Shaping a Minibinder Against Tse2

The target was the ADP-ribosyltransferase toxin domain of the bacterial protein Tse2. Its binding site spanned strands, loops and a short stretch of helix, and mixed charged, polar and aromatic side chains. The binder had 68 residues and two helices. All structures and outcomes described here were computed, and none was measured.

Target sequence: MEPITLKDVFISMGELERYFDGVVPVNLWRGMNKKRNSALFDLIEHPFKMSSGKVRKPDLTIENGWVRVKHWPRGISTFDKPGIPSGKDWVHYKIPAGTRLPAGLAIVQDSYNESFGATHYTIAPAYDMPIANFRLLLASFAAEIERMAK

Starting binder: QEEELDDDDIEQKAEDDQMMQDFKRLLKKYIKKLKNSNSEKEKERIKSFLKDIFEEFSKFLKELLLSQ

Co-folded model of the target and the binder:
């Protein structure tokens, strides 16, 4: 099966202006939960039962070990404003505009969120790939962000 | 005073809200494009996109209802 590229998905949707590669297009903030997350870009790959009894949904679609970029949601959530989500257990890390984005990652601009007054952006795989590859790309990107924060 | 929610619930509610706004934006965009299209070939392309969006939206709504 030939991998689908996310860029082609966005071209076909007439949404290419919302697709970015190479560099982070605007300042973004990633909320990291101190209790749940062990890394900046921890993926939720499988549904799990929350303490409320409700099911937390995965961050993306994985089929037979492959990430499928055609489906929603497409990856790691960020916003163009800090403080989202809010709460005492959340720490927000800035990802500056112009930060190098590894080949194989993309950033897509989602809708302006009326509830938060901010635009959501997704850090996504740039094409269908094995999930292990996506994890490595996210880890590499997180390391680059940490190096630049110095 | 709003009841305090678990952090995972807060995150899931935020994700659900975001997905709803994303689907609404895309549906609105493509319905408008379909109405304004002068080409039968372009209309068929737009209908194909709408079908894909509706499939994803239906999946999202089913999951939202089952999470009750």
């Amino acid at each position: 099966m030939e991998p689908i590229t996310l860029k082609d998905v966005f071209i076909s949707m007439g949404e290419l202006e919302r697709y970015f590669d190479g560099v982070v297009p605007v300042n973004l903030w990633r909320g990291m939960n101190k209790k749940r997350n062990s890394a900046l870009f921890d993926l939720i790959e499988h549904p799990f039962k929350m303490s409320s009894g409700k099911v937390r949904k995965p961050d993306l679609t994985i089929e037979n070990g492959w990430v499928r970029v055609k489906h929603w949601p497409r990856g790691i959530s960020t916003f163009d404003k800090p403080g989202i989500p809010s709460g005492k257990d959340w720490v927000h890390y800035k990802i500056p505009a112009g930060t190098r984005l590894p080949a194989g990652l993309a950033i897509v601009q989602d809708s302006y969120n009326e509830s938060f007054g901010a635009t959501h952006y997704t850090i996504a795989p740039a094409y269908d790939m094995p999930i292990a590859n996506f994890r490595l790309l996210l880890a590499s990107f997180a390391a680059e962000i940490e190096r630049m924060a110095k | 005073q709003e009841e305090e929610l678990d952090d995972d619930d807060i995150e899931q509610k935020a994700e659900d809200d975001q997905m709803m706004q994303d689907f609404k934006r895309l549906l609105k965009k493509y319905i408008k494009k379909l109405k304004n299209s002068n080409s039968e070939k372009e209309k068929e392309r737009i209908k194909s996109f709408l079908k894909d969006i509706f499939e994803e939206f239906s999946k999202f709504l089913k999951e939202l209802l089952l999470s009750q």

Each design added binder edits to the best design so far and was compared with it. Edits were carried forward only where stated.

The first design was Gln18→Arg + Arg25→Ala. Gln18 had hydrogen-bonded to the target's Ser111 backbone and Asn113, while Arg25 had bonded to target Ser111 and formed a salt bridge with target Glu15. Predicted binding fell sharply. Arg18 paired with target Asp110, but Ala25 made no lasting contact. One new salt bridge apparently could not replace two sets of polar links.

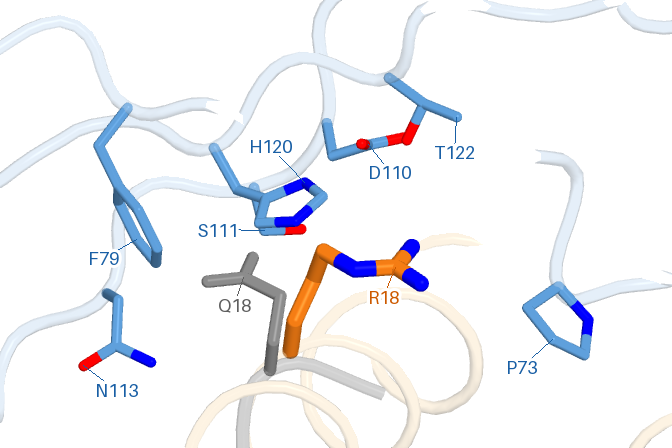
Gln18→Arg near target Asp110, Ser111 and Asn113, with the old side chain gray, the new one orange and target residues blue. Here and below, any dashes link polar atoms that lie close in one sampled model; the description keeps to bonds found in a majority of the models.

Next came Asp7→Pro + Asn38→Thr. Asp7 had hydrogen-bonded to target Asn33 but lay near the like-charged target Asp89; Asn38 had no steady contact. In silico, affinity rose, and both edits were kept. Pro7 rested against target Asn33, Lys35, Asp89 and Trp90, while Thr38 stayed off the interface. Proline suits the start of a helix and removes the charge repulsion, a plausible explanation, although neither edit was tested alone.

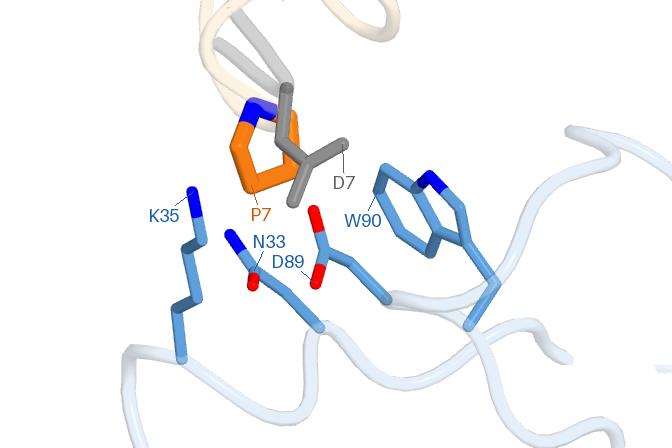
Asp7→Pro beside target Asn33, Lys35, Asp89 and Trp90.

In Ala14→Val + Phe60→His, the alanine had touched target Phe116 and the phenylalanine had only grazed target Lys57. The prediction was for unchanged affinity. Val14 reached target Phe79 and Pro85 as well, and His60 bonded to the backbone of target Trp72. These added contacts brought no evident net benefit.

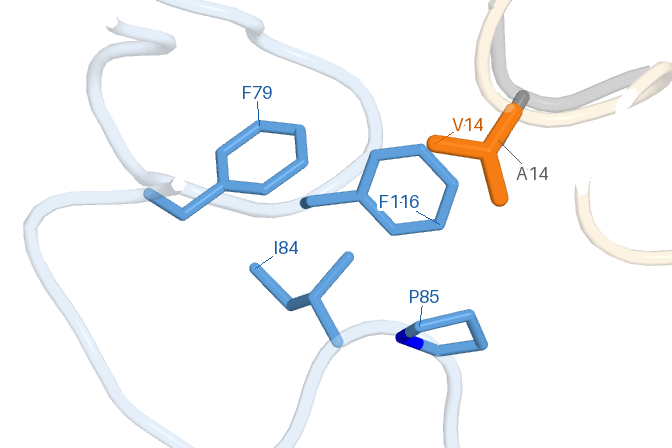
Ala14→Val among target Phe79, Ile84, Pro85 and Phe116.

Ile10→Gln + Tyr30→Gln replaced an isoleucine that skimmed target Pro85 and Trp90, and a tyrosine that lay against target Met13 and bonded to its backbone. Given these edits, the binder was expected to bind no differently. Gln10 hydrogen-bonded to the target's Ser86 backbone and Trp90, and Gln30 kept the backbone bond without the packing. New polar bonds may only have repaid the cost of shedding water.

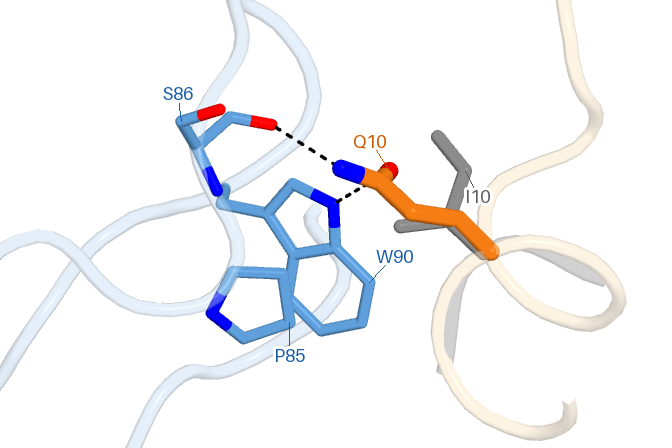
Ile10→Gln near target Pro85, Ser86 and Trp90.

Glu15→Asp + Ser67→Leu followed. The binder's Glu15 had paired with target Arg56 while lying near the acidic target Asp59, and Ser67 had brushed target Lys54 and Val55. Modelled binding stayed about the same. Asp15 preserved both the attraction and the repulsion, and Leu67 remained peripheral, so the chemistry had hardly changed.

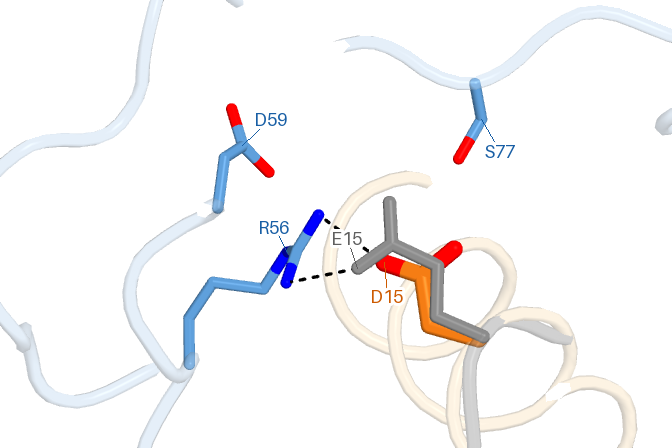
Glu15→Asp near target Arg56, Asp59 and Ser77.

Ala14→Val + Tyr30→Gln combined two earlier edits, at residues that had contacted target Phe116 and Met13, respectively. Predicted binding went up, and this became the best design so far. Val14 lay against target Phe79 and Phe116, and Gln30 retained the bond to the target's Met13 backbone. Valine plausibly filled the aromatic patch better, but each edit had already appeared in a neutral pair, and the contacts did not explain why this combination differed.

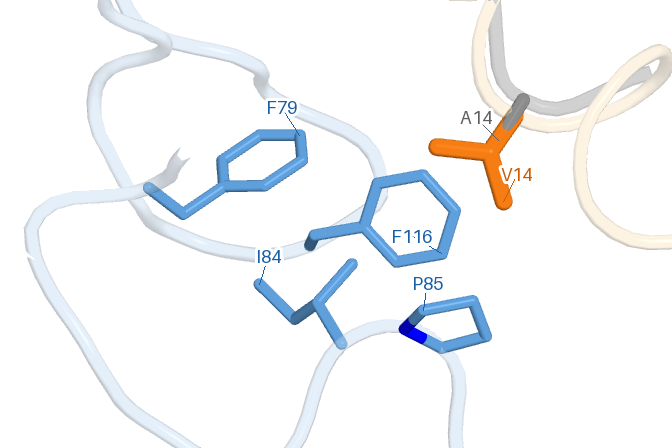
Ala14→Val facing target Phe79 and Phe116.

In Asp8→Asn + Glu56→Asp, Asp8 had formed salt bridges with target Arg36 and Arg56, and Glu56 had hydrogen-bonded to target His71 and the backbone of target Trp72. In silico, affinity did not shift. Asn8 gave up the salt bridges but bonded to target Arg36 and stayed against target Phe48 and Met50. Asp56 kept the glutamate's contacts. Both positions seemed to tolerate a close chemical relative.

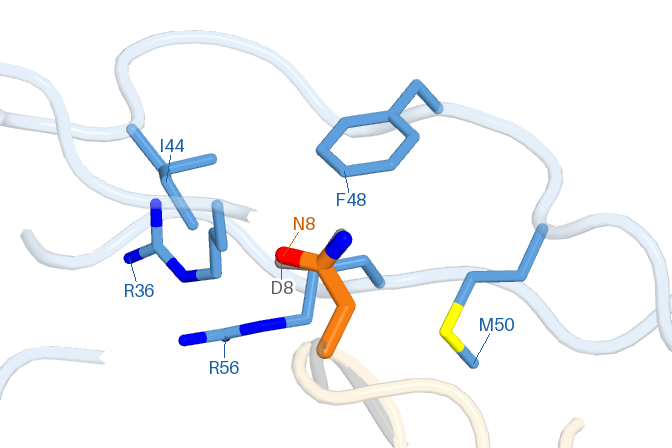
Asp8→Asn among target Arg36, Phe48, Met50 and Arg56.

Gln21→Met + Glu56→Val changed a glutamine bonded to the target's Asn113 and Glu114 backbone, and the glutamate bonded to target His71 and Trp72. The result was a predicted loss of affinity. Met21 still touched target Asn113 and Val56 touched target Trp72, but the hydrogen bonds were gone. Nonpolar contact was apparently a poor substitute at one or both sites.

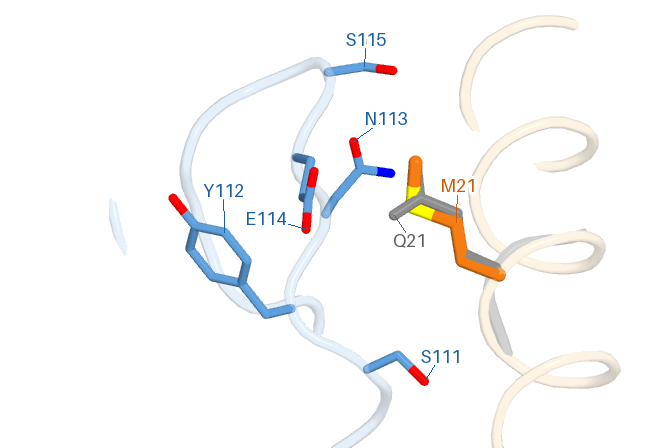
Gln21→Met beside target Asn113 and Glu114.

Gln12→Leu + Gln18→Leu exchanged two glutamines. Gln12 had lain along target Arg56 and bonded to the backbone of target Lys57, while Gln18 had bonded to target Ser111 and Asn113. This binder was predicted to bind far worse. Leu12 shifted to target Met50 and Lys54, and Leu18 lay against target Asp110 and His120. Leucine has a similar bulk but no amide, so it probably left polar partners unsatisfied.

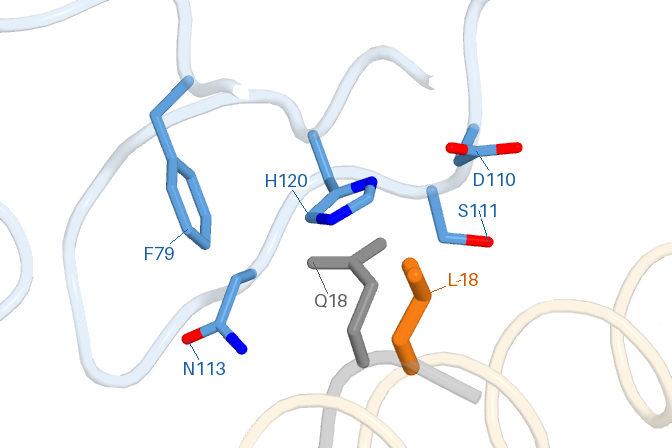
Gln18→Leu near target Asp110, Ser111, Asn113 and His120.

Gln30→Phe + Phe49→Tyr concerned two residues at target Met13, the first bonded to its backbone and the second resting against it. With these edits, binding was expected to stay level. Phe30 traded the bond for packing, while Tyr49 moved to target Ser12 and bonded to its backbone. The exchanges may have balanced.

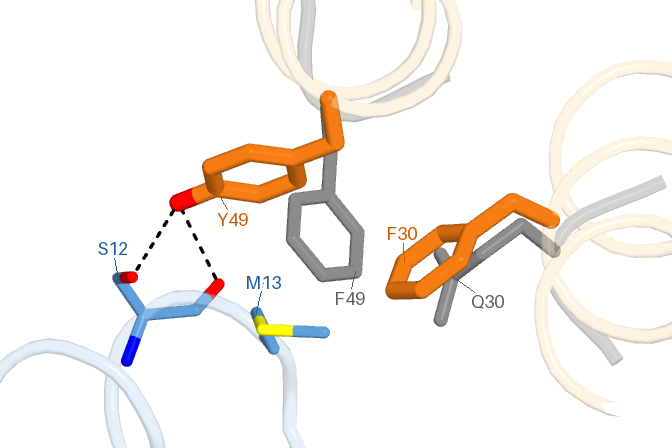
Phe49→Tyr and Gln30→Phe at target Ser12 and Met13.

In Phe23→Ser + Glu56→Asp, both original residues had lain against target Trp72, with Glu56 also bonded to target His71. Computed binding went down. Ser23 scarcely reached the tryptophan, whereas Asp56 kept its contacts. Because Asp56 had been tolerated in another pair, loss of the aromatic ring was the likelier cause.

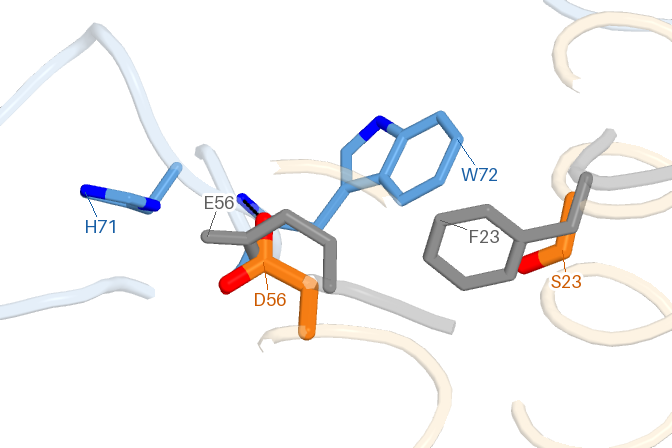
Glu56→Asp and Phe23→Ser beside target His71 and Trp72.

Asp16→Trp + Met19→Val replaced a salt bridge partner of target Lys57 and a methionine lying on target Trp72 and Pro73. In silico, the pair lowered affinity. Neither new residue held a steady contact. Tryptophan could not pair with the lysine's charge, and valine was probably too short to reach the rings.

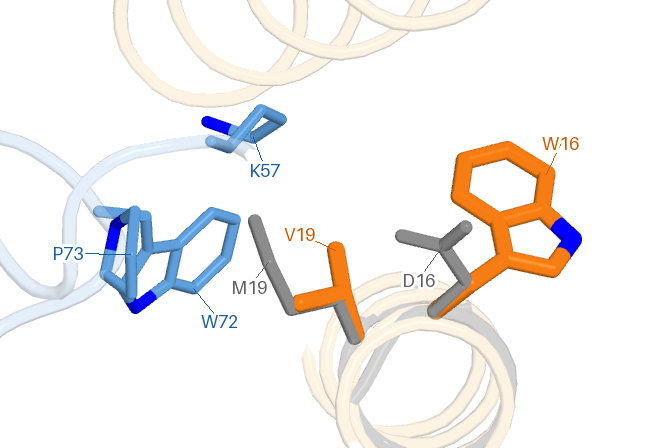
Met19→Val and Asp16→Trp near target Lys57, Trp72 and Pro73.

Asp16→Gln + Gln21→Asn altered the same salt bridge partner and the glutamine bonded to target Asn113 and Glu114. The prediction was a loss of affinity. Gln16 made no persistent contact, and Asn21 only brushed target Ser111 to Asn113. Polarity alone seemed insufficient where charge or reach had been removed.

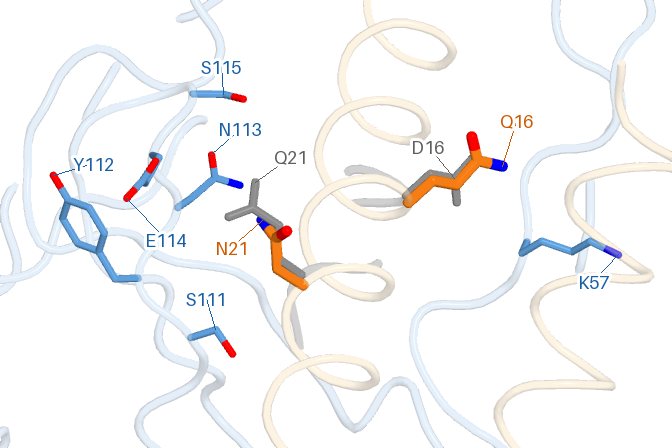
Gln21→Asn and Asp16→Gln near target Lys57, Asn113 and Glu114.

Gln21→Lys + Asp22→Gln changed that glutamine again, along with an aspartate that bonded to the side chain and backbone of target Ser111 despite lying near target Asp110. The binder was expected to bind worse. Both replacements made only glancing contact. Any relief of charge repulsion was apparently outweighed by the lost hydrogen bonds.

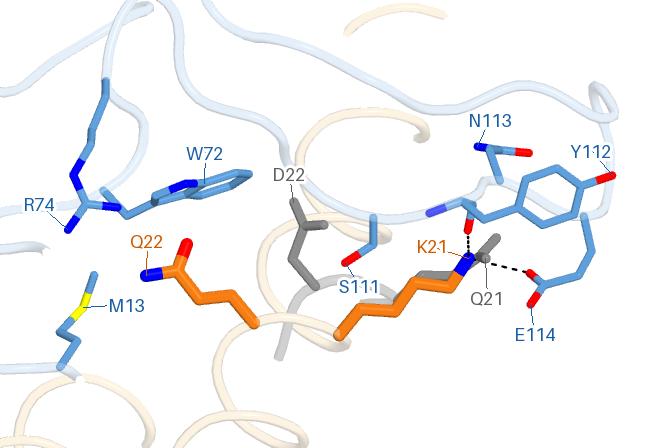
Gln21→Lys and Asp22→Gln near target Trp72, Ser111, Asn113 and Glu114.

In Glu15→Lys + Phe49→Leu, the binder's glutamate had sat between target Arg56 and Asp59, and the phenylalanine had touched target Met13. Predicted binding improved, and both edits were carried forward. Lys15 formed a salt bridge with target Asp59, lay along target Pro73, and bonded to the target's Gly75 backbone and Ser77. Leu49 maintained the methionine contact. The lysine's length and charge seemed to suit these oxygen-rich surroundings, though its contribution was not isolated.

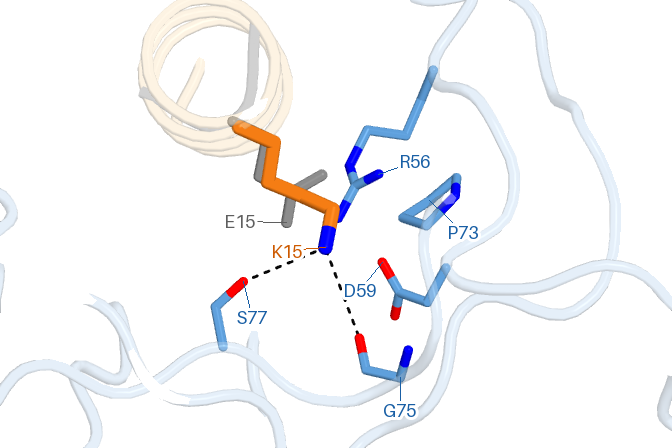
Glu15→Lys among target Arg56, Asp59, Pro73, Gly75 and Ser77.

Arg25→Lys + Gln68→Glu followed. Arg25 had engaged target Glu15, Arg18 and Ser111, while the terminal Gln68 had grazed target Lys54. Modelled binding declined. Lys25 barely reached target Ser111, and Glu68 remained marginal. Positive charge alone probably could not reproduce the reach and hydrogen bonding of arginine's broad tip.

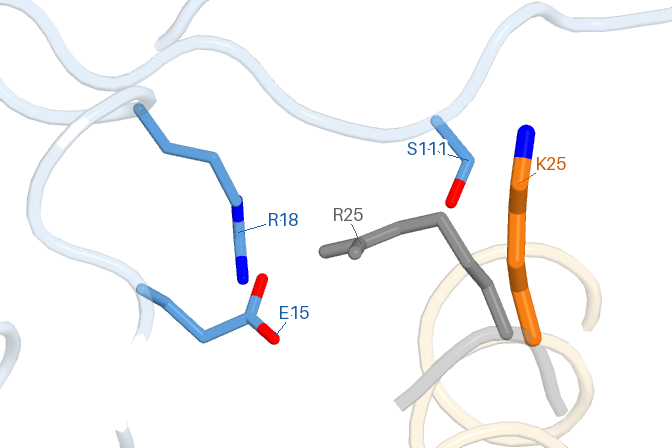
Arg25→Lys near target Glu15, Arg18 and Ser111.

Asp22→Gly + Leu49→Arg replaced the aspartate bonded to target Ser111 and the leucine on target Met13. In silico, affinity dropped. Arg49 kept its packing and added a bond to the target's Ser12 backbone, but Gly22 lost the serine bonds, and the binder's Gln18 parted from target Asn113. Glycine may also have loosened the helix beneath this network.

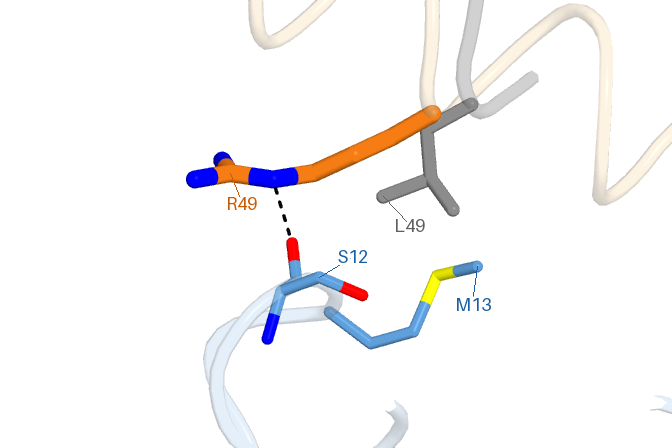
Leu49→Arg beside target Ser12 and Met13.

In Asp6→Ser + Lys47→Arg, Asp6 had paired with target Arg36 and Lys47 had made no regular contact. Predicted affinity was on a par with the best design so far. Ser6 merely skimmed target Met50, and Arg47 stayed clear of the target. The lost salt bridge, on a binder loop, seemed dispensable.

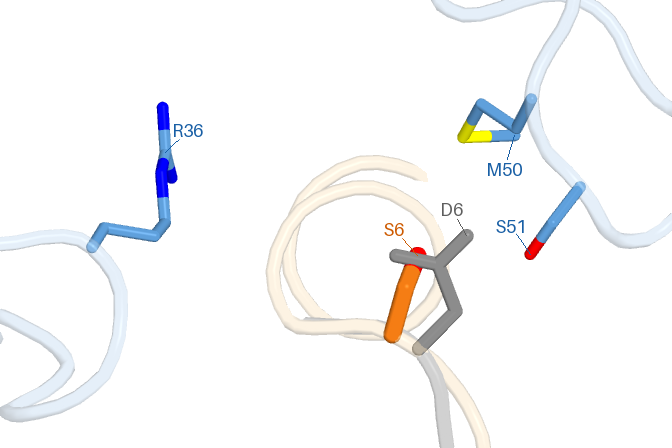
Asp6→Ser near target Arg36, Met50 and Ser51.

Glu11→Asp + Glu56→Arg changed a glutamate touching target Arg56 and Trp90, and the one bonded to target His71 and Trp72. This binder was predicted to bind less well. Asp11 preserved its contacts, whereas the binder's new Arg56 lost the hydrogen bonds and brought positive charge near target Lys70. That reversal was the more probable cause.

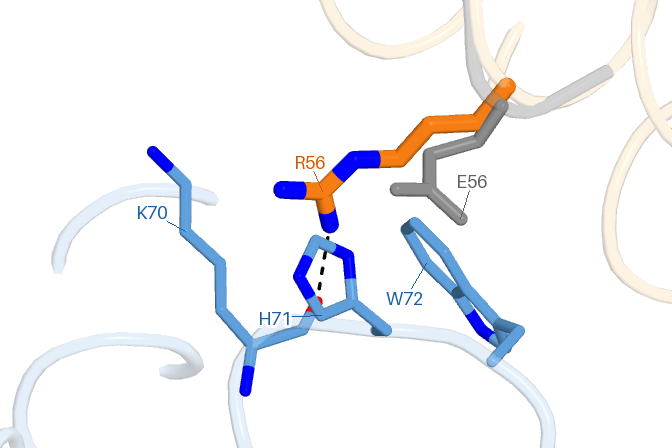
Glu56→Arg beside target Lys70, His71 and Trp72.

The best design overall carried Asp7→Pro + Ala14→Val + Glu15→Lys + Tyr30→Gln + Asn38→Thr + Phe49→Leu. It was predicted to bind far better than the starting binder, with a confidently modelled interface.

Final binder: QEEELDPDDIEQKVKDDQMMQDFKRLLKKQIKKLKNSTSEKEKERIKSLLKDIFEEFSKFLKELLLSQ

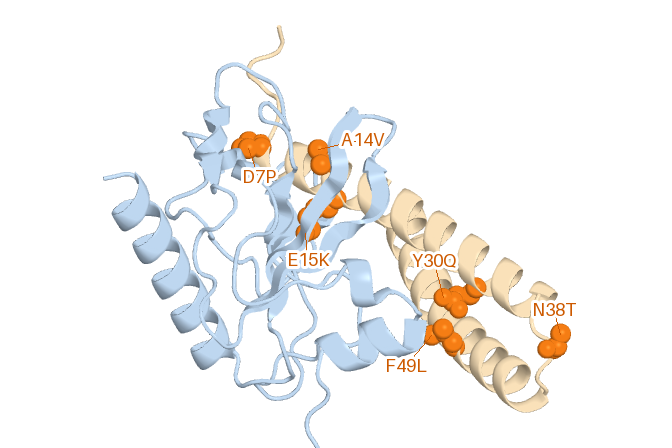
The final complex, with the target pale blue, the binder pale orange and side chains that differ from the start as orange spheres.

Because edits came in pairs, the preferences of single positions remained inferences. The predictions favored an interface carried mainly by the binder's first helix, with Gln18, Gln21, Asp22 and Arg25 hydrogen-bonding to the target's Ser111 to Glu114 segment. They also favored Gln12 and Asp16 at target Lys57, lysine at binder position 15 facing target Asp59, and an acid of either length at binder position 56 beside target His71.

Nonpolar side chains were favored where the target offered rings: Pro7 against target Trp90, Val14 against target Phe79 and Phe116, and Met19 and Phe23 against target Trp72. Binder positions 6, 10, 30, 49 and 67 appeared more forgiving. The predictions argued against replacing hydrogen-bonding residues with nonpolar ones in the central polar network, shortening the side chains that covered target Trp72, and placing positive charge near target Lys70.